A nanobody against a RidA family protein

The starting design was a nanobody that set all three of its CDR loops against helices and loops of a RidA family protein from Alphaproteobacteria. Every structure and outcome here was computed, and none was confirmed by experiment. Residues are numbered sequentially along each chain, not by an antibody scheme.

Target: MRKNYLLGAIAGLAIATGAEAQWTRVGSGAVADAVEAKGVVDTLYISGITPAALDPAAPTVRGDTKTQTLNILKQLGDILKGQGYGYGDVVMLHVYLAADPAKGGKMDFAGMKEGYAQVFGTSNQPGKPARATVQVASLVDEGQLVEIAAVAVRTHKPR

Starting nanobody: QVQLVESGGGLVQAGGSLRLSCTASGYILFIFEMAWYRQAPGKERELVAAINIVDNTKYADSVKGRFTISRDNTKNTVSLQMDSLKPEDTAVYYCNAEALVRGGYVSEDFWGQGTQVTVSS

Predicted starting complex, target first:
């Protein structure tokens, strides 16, 4: 018979202040149904990011929708890091998809999801933002297939 | 057109360390992921570790805690630090890159020629 009963009485006191304590995420899917940030937070509004031109000799060439999504998400990571945020602090994504020529004039939603899934909901970064995804008639520059705007929040720390 | 050149393989005693390096060269527009695979005699090629453009990593269960993958964004170089090596780690190690090259629209996989790692007991 075991006699190690003492631990159960106090285990709750340490209270789980782990990395996931920043936000409440609703739902279990690939995107959050909602993300709630409680308390006093800093908020970062990130302008729509477009994919970089990859080849100076062919400046409209940016690869397919998956390539452009990952290009944008790398830029997002750099912006976040430069402001003291991480991908886990992103609470909302707005994804705008233009028709992909390789997809018969339709958006490549699967390609976008493939790029998104490399950044959000991974073992290294389990946080999932809320997300809206729509097809648009066009983006600003020729060859652009994706644009993503974001909102990030973090717990405000007084000086 | 695209070449992956591995280095750093060799013979090492069990418990020792090696650092593999791989540099991708050619007309590369975008690298999605770089990875190390290995193949021991009589076995299928298996993923050892991968790192993507946003620095998310994957590791085979057999190497977690012992191997560390990293990349140098400025040189298109991926490295594999292999610590606490075991005889079971003996294999040819292959560099892989998923990349978009000039003239391409979708990514392709590129492979190095492999470098031998031998861990003696």
């Amino acid at each position: 018979m075991r006699k190690n009963y003492l631990l159960g009485a106090i285990a709750g006191l340490a209270i789980a202040t782990g990395a996931e304590a920043q936000w409440t995420r609703v739902g279990s899917g690939a995107v959050a149904d909602a993300v709630e940030a409680k308390g006093v937070v800093d908020t970062l509004y990130i302008s729509g990011i477009t994919p970089a031109a990859l080849d100076p000799a062919a400046p409209t060439v940016r690869g397919d929708t998956k390539t452009q999504t990952l290009n944008i998400l790398k830029q997002l990571g750099d912006i976040l890091k430069g402001q003291g945020y991480g991908y886990g602090d992103v609470v909302m994504l707005h994804v705008y998809l233009a028709a992909d020529p390789a997809k018969g004039g339709k958006m490549d939603f699967a390609g976008m999801k493939e790029g998104y899934a490399q950044v959000f909901g991974t073992s290294n970064q389990p946080g999932k933002p809320a997300r809206a995804t729509v097809q648009v008639a066009s983006l600003v520059d020729e060859g652009q297939l994706v644009e993503i705007a974001a909102v990030a929040v973090r717990t405000h720390k007084p000086r | 057109q695209v070449q992956l050149v591995e280095s750093g393989g060799g013979l090492v005693q069990a418990g020792g360390s090696l650092r593999l390096s791989c540099t991708a060269s050619g007309y590369i527009l975008f690298i999605f992921e770089m990875a190390w695979y290995r193949q021991a005699p009589g076995k299928e090629r298996e993923l050892v570790a991968a790192i993507n453009i946003v620095d998310n990593t994957k590791y085979a269960d057999s190497v977690k805690g012992r191997f560390t993958i990293s990349r140098d964004n400025t040189k298109n170089t991926v490295s594999l630090q292999m610590d606490s090596l075991k005889p079971e780690d003996t294999a040819v190690y292959y560099c892989n890159a998923e990349a978009l090259v000039r003239g391409g629209y979708v990514s392709e996989d590129f492979w190095g020629q492999g470098t031998q790692v031998t861990v003696s007991s």

In CDR1, L29, F30 and F32 covered a patch running from target L54 to the helix bearing T67 and L70. CDR2 placed I53 and V54 beside target K74 and made hydrogen bonds around target Q118 and N124. CDR3 laid Y105 and V106 over target D64 and formed salt bridges from E98 to target K66 and from R102 to target D55.

Round 1 tried F30L/N56M. F30 had rested on target L54, T67, L70 and N71, while N56 hydrogen-bonded to target T122 and the Q118 backbone. Predicted affinity was essentially unchanged, and the starting design remained the parent. The leucine only grazed target L54 and N71, but the methionine lay against target Y87, V119, N124 and Q125, so a loss at one site may have offset a gain at the other.

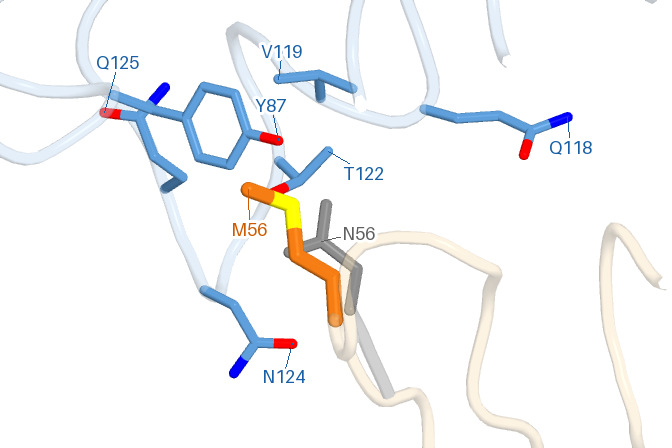
N56M beside target Y87, Q118, V119, T122, N124 and Q125, with the old side chain gray, the new one orange and target residues blue. Throughout, dashed lines are the polar contacts of just the one model drawn; the text counts only contacts that most of the models share.

Round 2 made the swaps R102P/Y105L. R102 had paired with target D55, and Y105 had covered target G63, D64 and A102, hydrogen-bonding to D100 and the D64 backbone. The modelled interface deteriorated. Proline found no lasting contact, leucine merely brushed target D64, and the binder's E98 salt bridge disappeared too. Losing these polar links probably loosened CDR3.

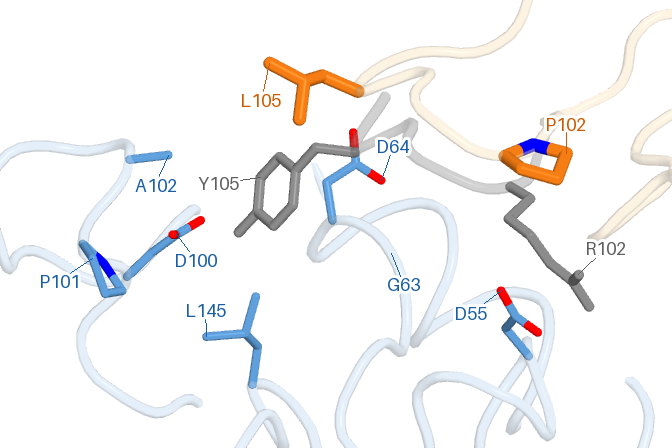
R102P/Y105L with target D55, G63, D64, D100 and A102.

Round 3 tested L29F alone, where leucine had sat against target L54 and D55. The variant was expected to be a much weaker binder. It could not be placed reliably on the target, which suggests that the larger, rigid ring did not suit this spot.

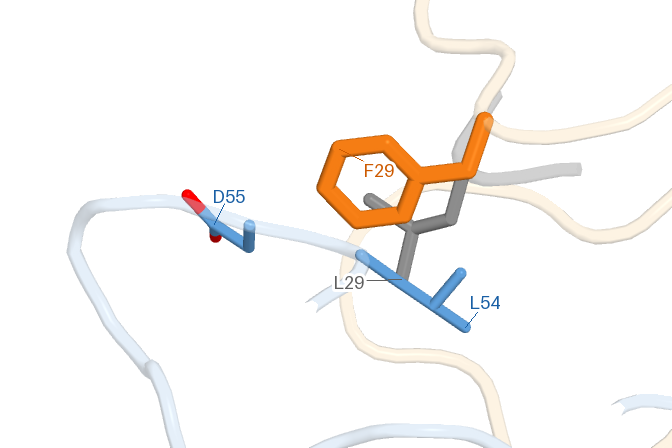
L29F beside target L54 and D55.

Round 4 combined F30I, on the patch between target L54 and L70, with Y105F, where tyrosine had hydrogen-bonded to target D100. Predicted affinity decreased, and the docking became uncertain. Phenylalanine lacks the hydroxyl, and isoleucine covers a surface differently from a ring, so either change could have been responsible.

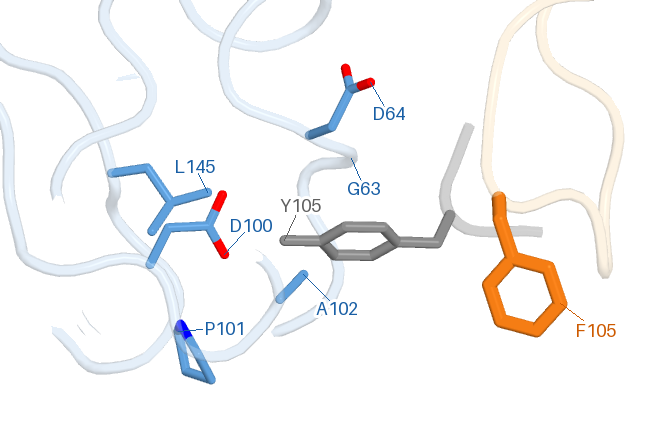
Y105F near target G63, D64, D100 and A102.

Round 5 introduced F32Y/V54L. F32 had touched target K66, T67 and L70, and V54 had nestled among target K74, Y87 and V119. The modelled interaction got much weaker, with no dependable binding geometry. Both swaps add bulk, so crowding is plausible, though there were no contacts to confirm it.

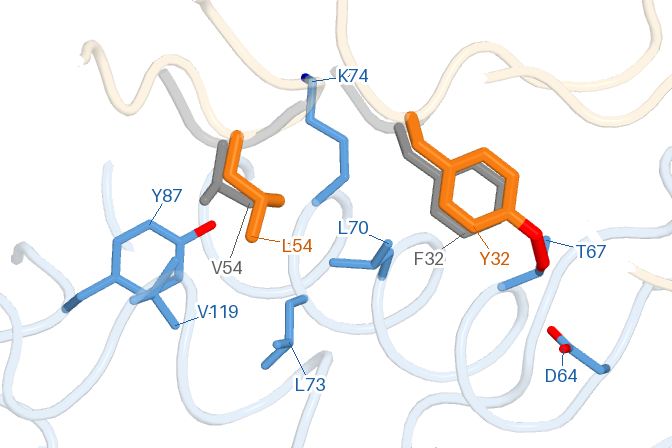
F32Y/V54L among target T67, L70, K74, Y87 and V119.

Round 6, L29R/Y105R, replaced the leucine on target L54 and D55 and the tyrosine by target D64 and D100. The pair was predicted to be very harmful and gave no trustworthy complex. Although both sites adjoin target aspartates, positive charge apparently could not make up for the fit of the original side chains.

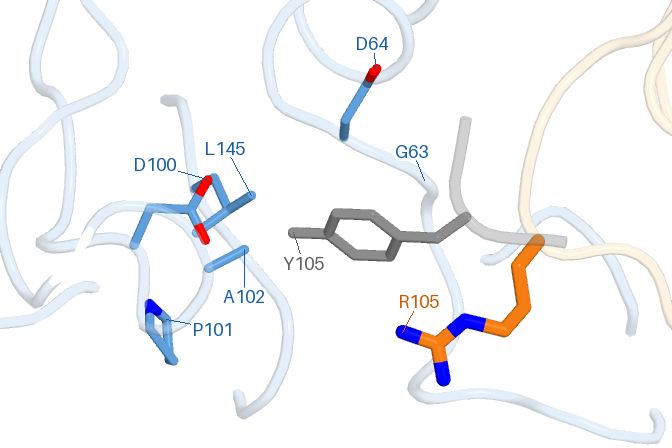
Y105R near target G63, D64, D100 and A102.

Round 7 revisited F30L, over target T67 and L70, together with I53E, where isoleucine had leaned on target L70 and K74. Predicted affinity decreased sharply, and the nanobody had no settled position. Since F30L had been tolerated alongside N56M, suspicion falls on the glutamate. Position 53 may need nonpolar contact with the lysine's hydrocarbon stem more than an opposite charge.

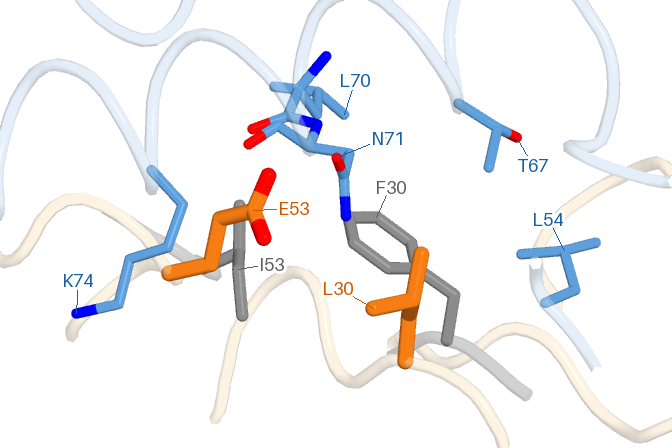
F30L/I53E with target L54, T67, L70, N71 and K74.

Round 8 tried E98Q/Y105H, altering the partners of target K66 and D100. The variant was expected to be a weaker binder, and its placement was unclear. Glutamine cannot form a salt bridge and histidine has less reach than tyrosine, but the two possible costs could not be separated.

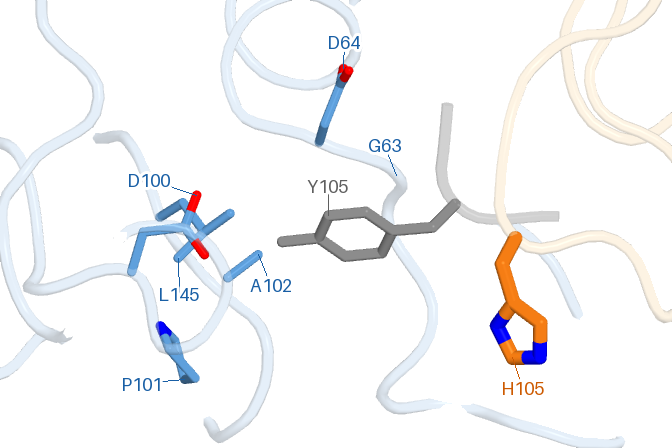
Y105H near target G63, D64, D100 and A102.

Round 9 brought in T57Y/V106S. The backbone of T57 had hydrogen-bonded to target N124, and V106 had lain against target D64. The modelled interface improved, and this variant became the parent. The tyrosine rested on target N124, while the serine hydrogen-bonded to target D64. A hydroxyl is a natural partner for aspartate and a ring offers more surface, so either or both may have helped.

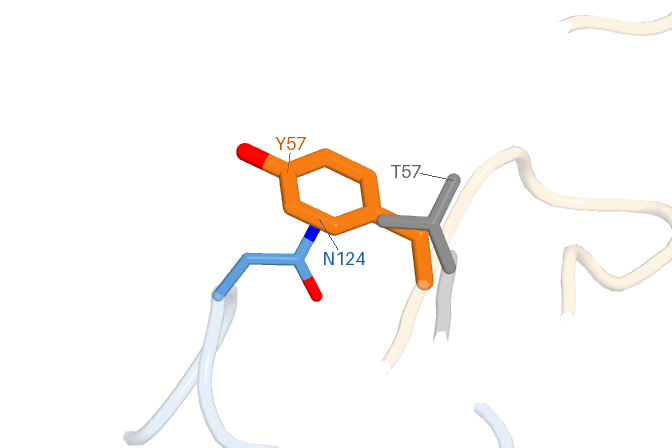
T57Y beside target N124.

Round 10 made the single swap S107L, at a serine that had scarcely reached target K66. Predicted affinity increased, and the swap was carried forward. Leucine settled against that lysine, probably along its nonpolar stem. Other contacts shifted as well: F32 traded target K66 and T67 for Q118, I53 left target L70, and Y105 gained packing against target D100. The benefit may therefore have included a small reseating of the nanobody.

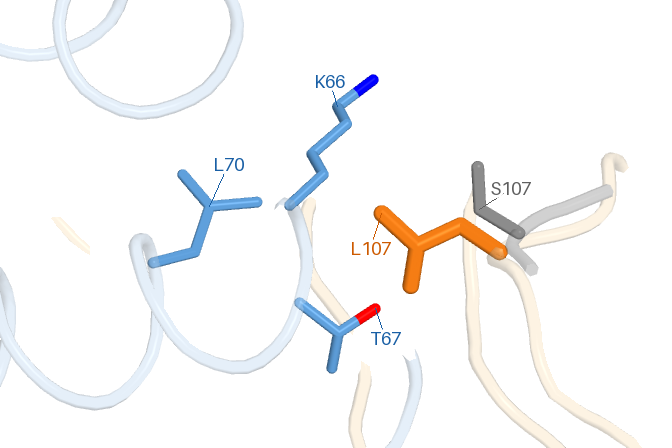
S107L with target K66, T67 and L70.

Round 11 tested L29N/Y57T. In the parent, L29 touched target D55, and Y57 met target N124 through packing and a backbone hydrogen bond. The modelled interaction got much weaker. Asparagine contacted target L54 and threonine hydrogen-bonded to target N124, but R102 lost its salt bridge and Y105 its packing against target D100. Threonine had served at 57 in the starting design, so losing the leucine seems the likelier main cause, though the reversion may have contributed.

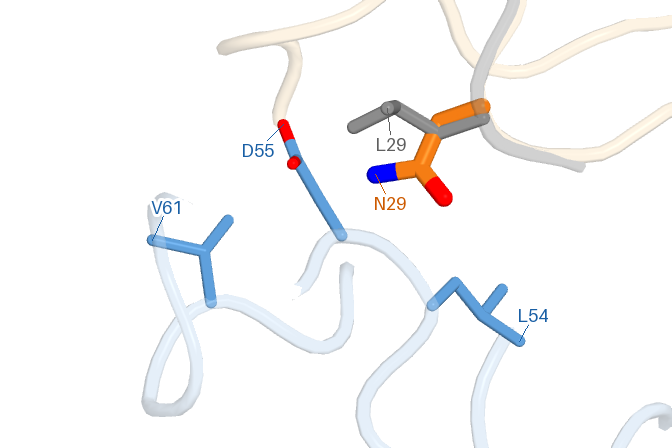
L29N with target L54, D55 and V61.

Round 12 tried I31L/I53L. I31 had made no consistent contact, and I53 had rested on target K74. The variant was expected to be a stronger binder and became the parent. L31 stayed off the target, L53 kept the lysine contact, and N56 gained a hydrogen bond to target N124. Altered branching may have let the loops settle, but the contacts do not show which swap mattered.

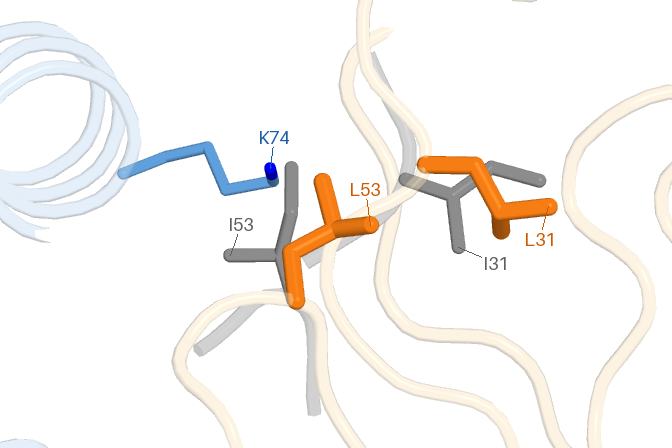
I31L/I53L with target K74.

Round 13 paired L53D, at the contact with target K74, with L100H, where leucine had skimmed target L54, R62, G63 and T67. The modelled interface deteriorated badly, leaving no reliable arrangement of the two proteins. This echoed I53E and again suggested that an acid is unwelcome at 53, although the histidine could share the blame.

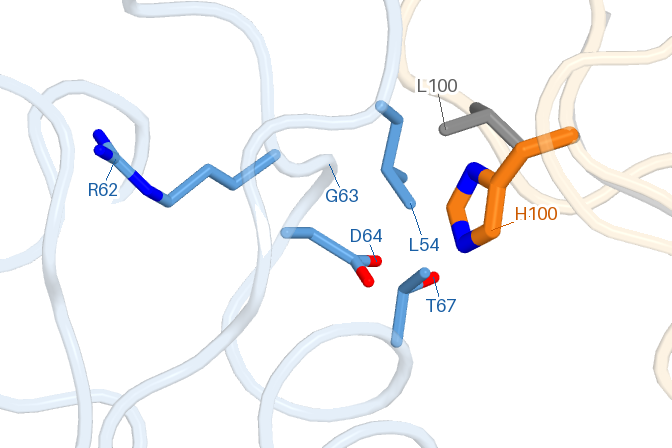
L100H laid onto the earlier design's pose, near target L54, R62, G63, D64 and T67.

Round 14, E33R/E108T, replaced two glutamates that had no persistent contact with the target. The pair was predicted to be very harmful, and no convincing complex emerged. Direct contacts do not explain this, though loop shape or overall charge might.

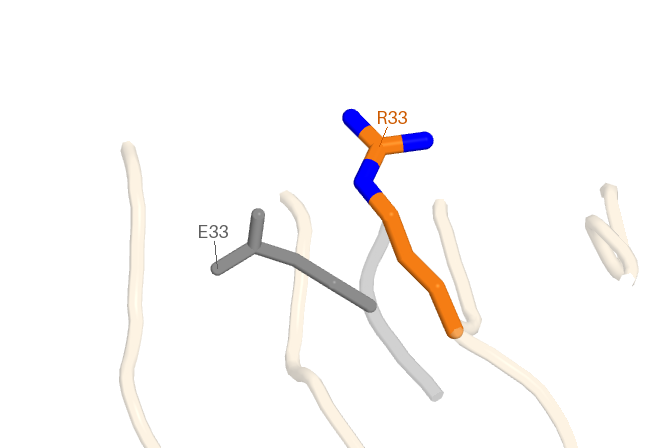
E33R, with no target residue close enough to be drawn.

Round 15 combined F32T with E33R. F32 had been touching target L70 and Q118, while E33 remained out of contact. The pair was predicted to be harmless but no better, so the parent stayed. Threonine retained target L70, and arginine found no partner. New hydrogen bonds from binder N52 to the target Q118 backbone and from the binder's D55 backbone to target N124, plus L53 reaching target L70, may have compensated for the missing ring. Tolerance of E33R here points toward E108T, or that particular combination, as the trouble in round 14.

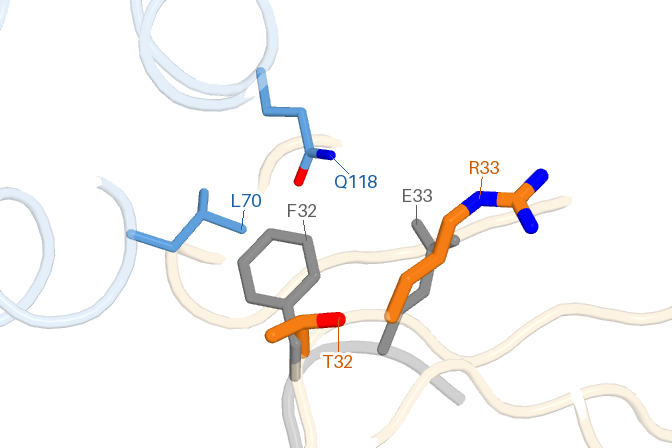
F32T/E33R with target L70 and Q118.

The best design was the one from round 12, carrying I31L/I53L/T57Y/V106S/S107L. Its interface was confidently modelled, and it was expected to be a much stronger binder than the starting nanobody.

Final nanobody: QVQLVESGGGLVQAGGSLRLSCTASGYILFLFEMAWYRQAPGKERELVAAINLVDNYKYADSVKGRFTISRDNTKNTVSLQMDSLKPEDTAVYYCNAEALVRGGYSLEDFWGQGTQVTVSS

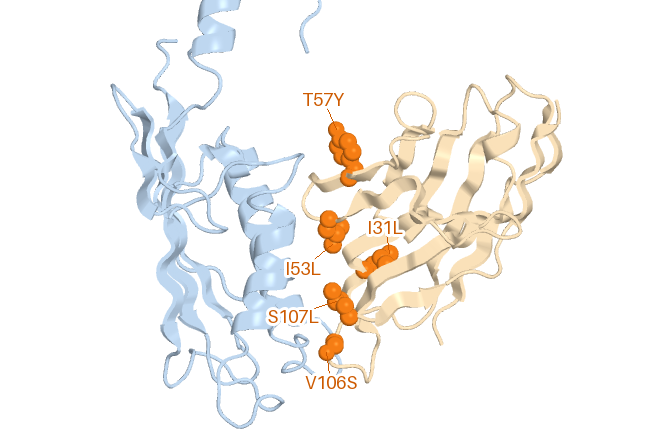
The final complex, with the target pale blue, the binder pale orange and side chains that differ from the start as orange spheres.

Against this target, the predictions favor nonpolar contacts in CDR1 and CDR2 supported by polar links in CDR3. They favor leucine at binder position 29 against target L54 and D55, with F30 covering the neighbouring helix, leucine at 53 along target K74, and V54 by target Y87 and V119. Binder N52, N56 and Y57 supply hydrogen bonds around target Q118 and N124. In CDR3, the favored arrangement keeps the E98 and R102 salt bridges to target K66 and D55, tyrosine at 105 reaching target D100, and serine at 106 bonding to target D64. Leucine at 107, against target K66, was the only gain traced to a single swap.

The predictions argue directly against phenylalanine at binder position 29. From paired swaps, and so less firmly, they also argue against polar residues at 29, acids at 53, added bulk at 32 and 54, and replacing Y105 or E108. A charged residue on the target was not reason enough to put the opposite charge beside it.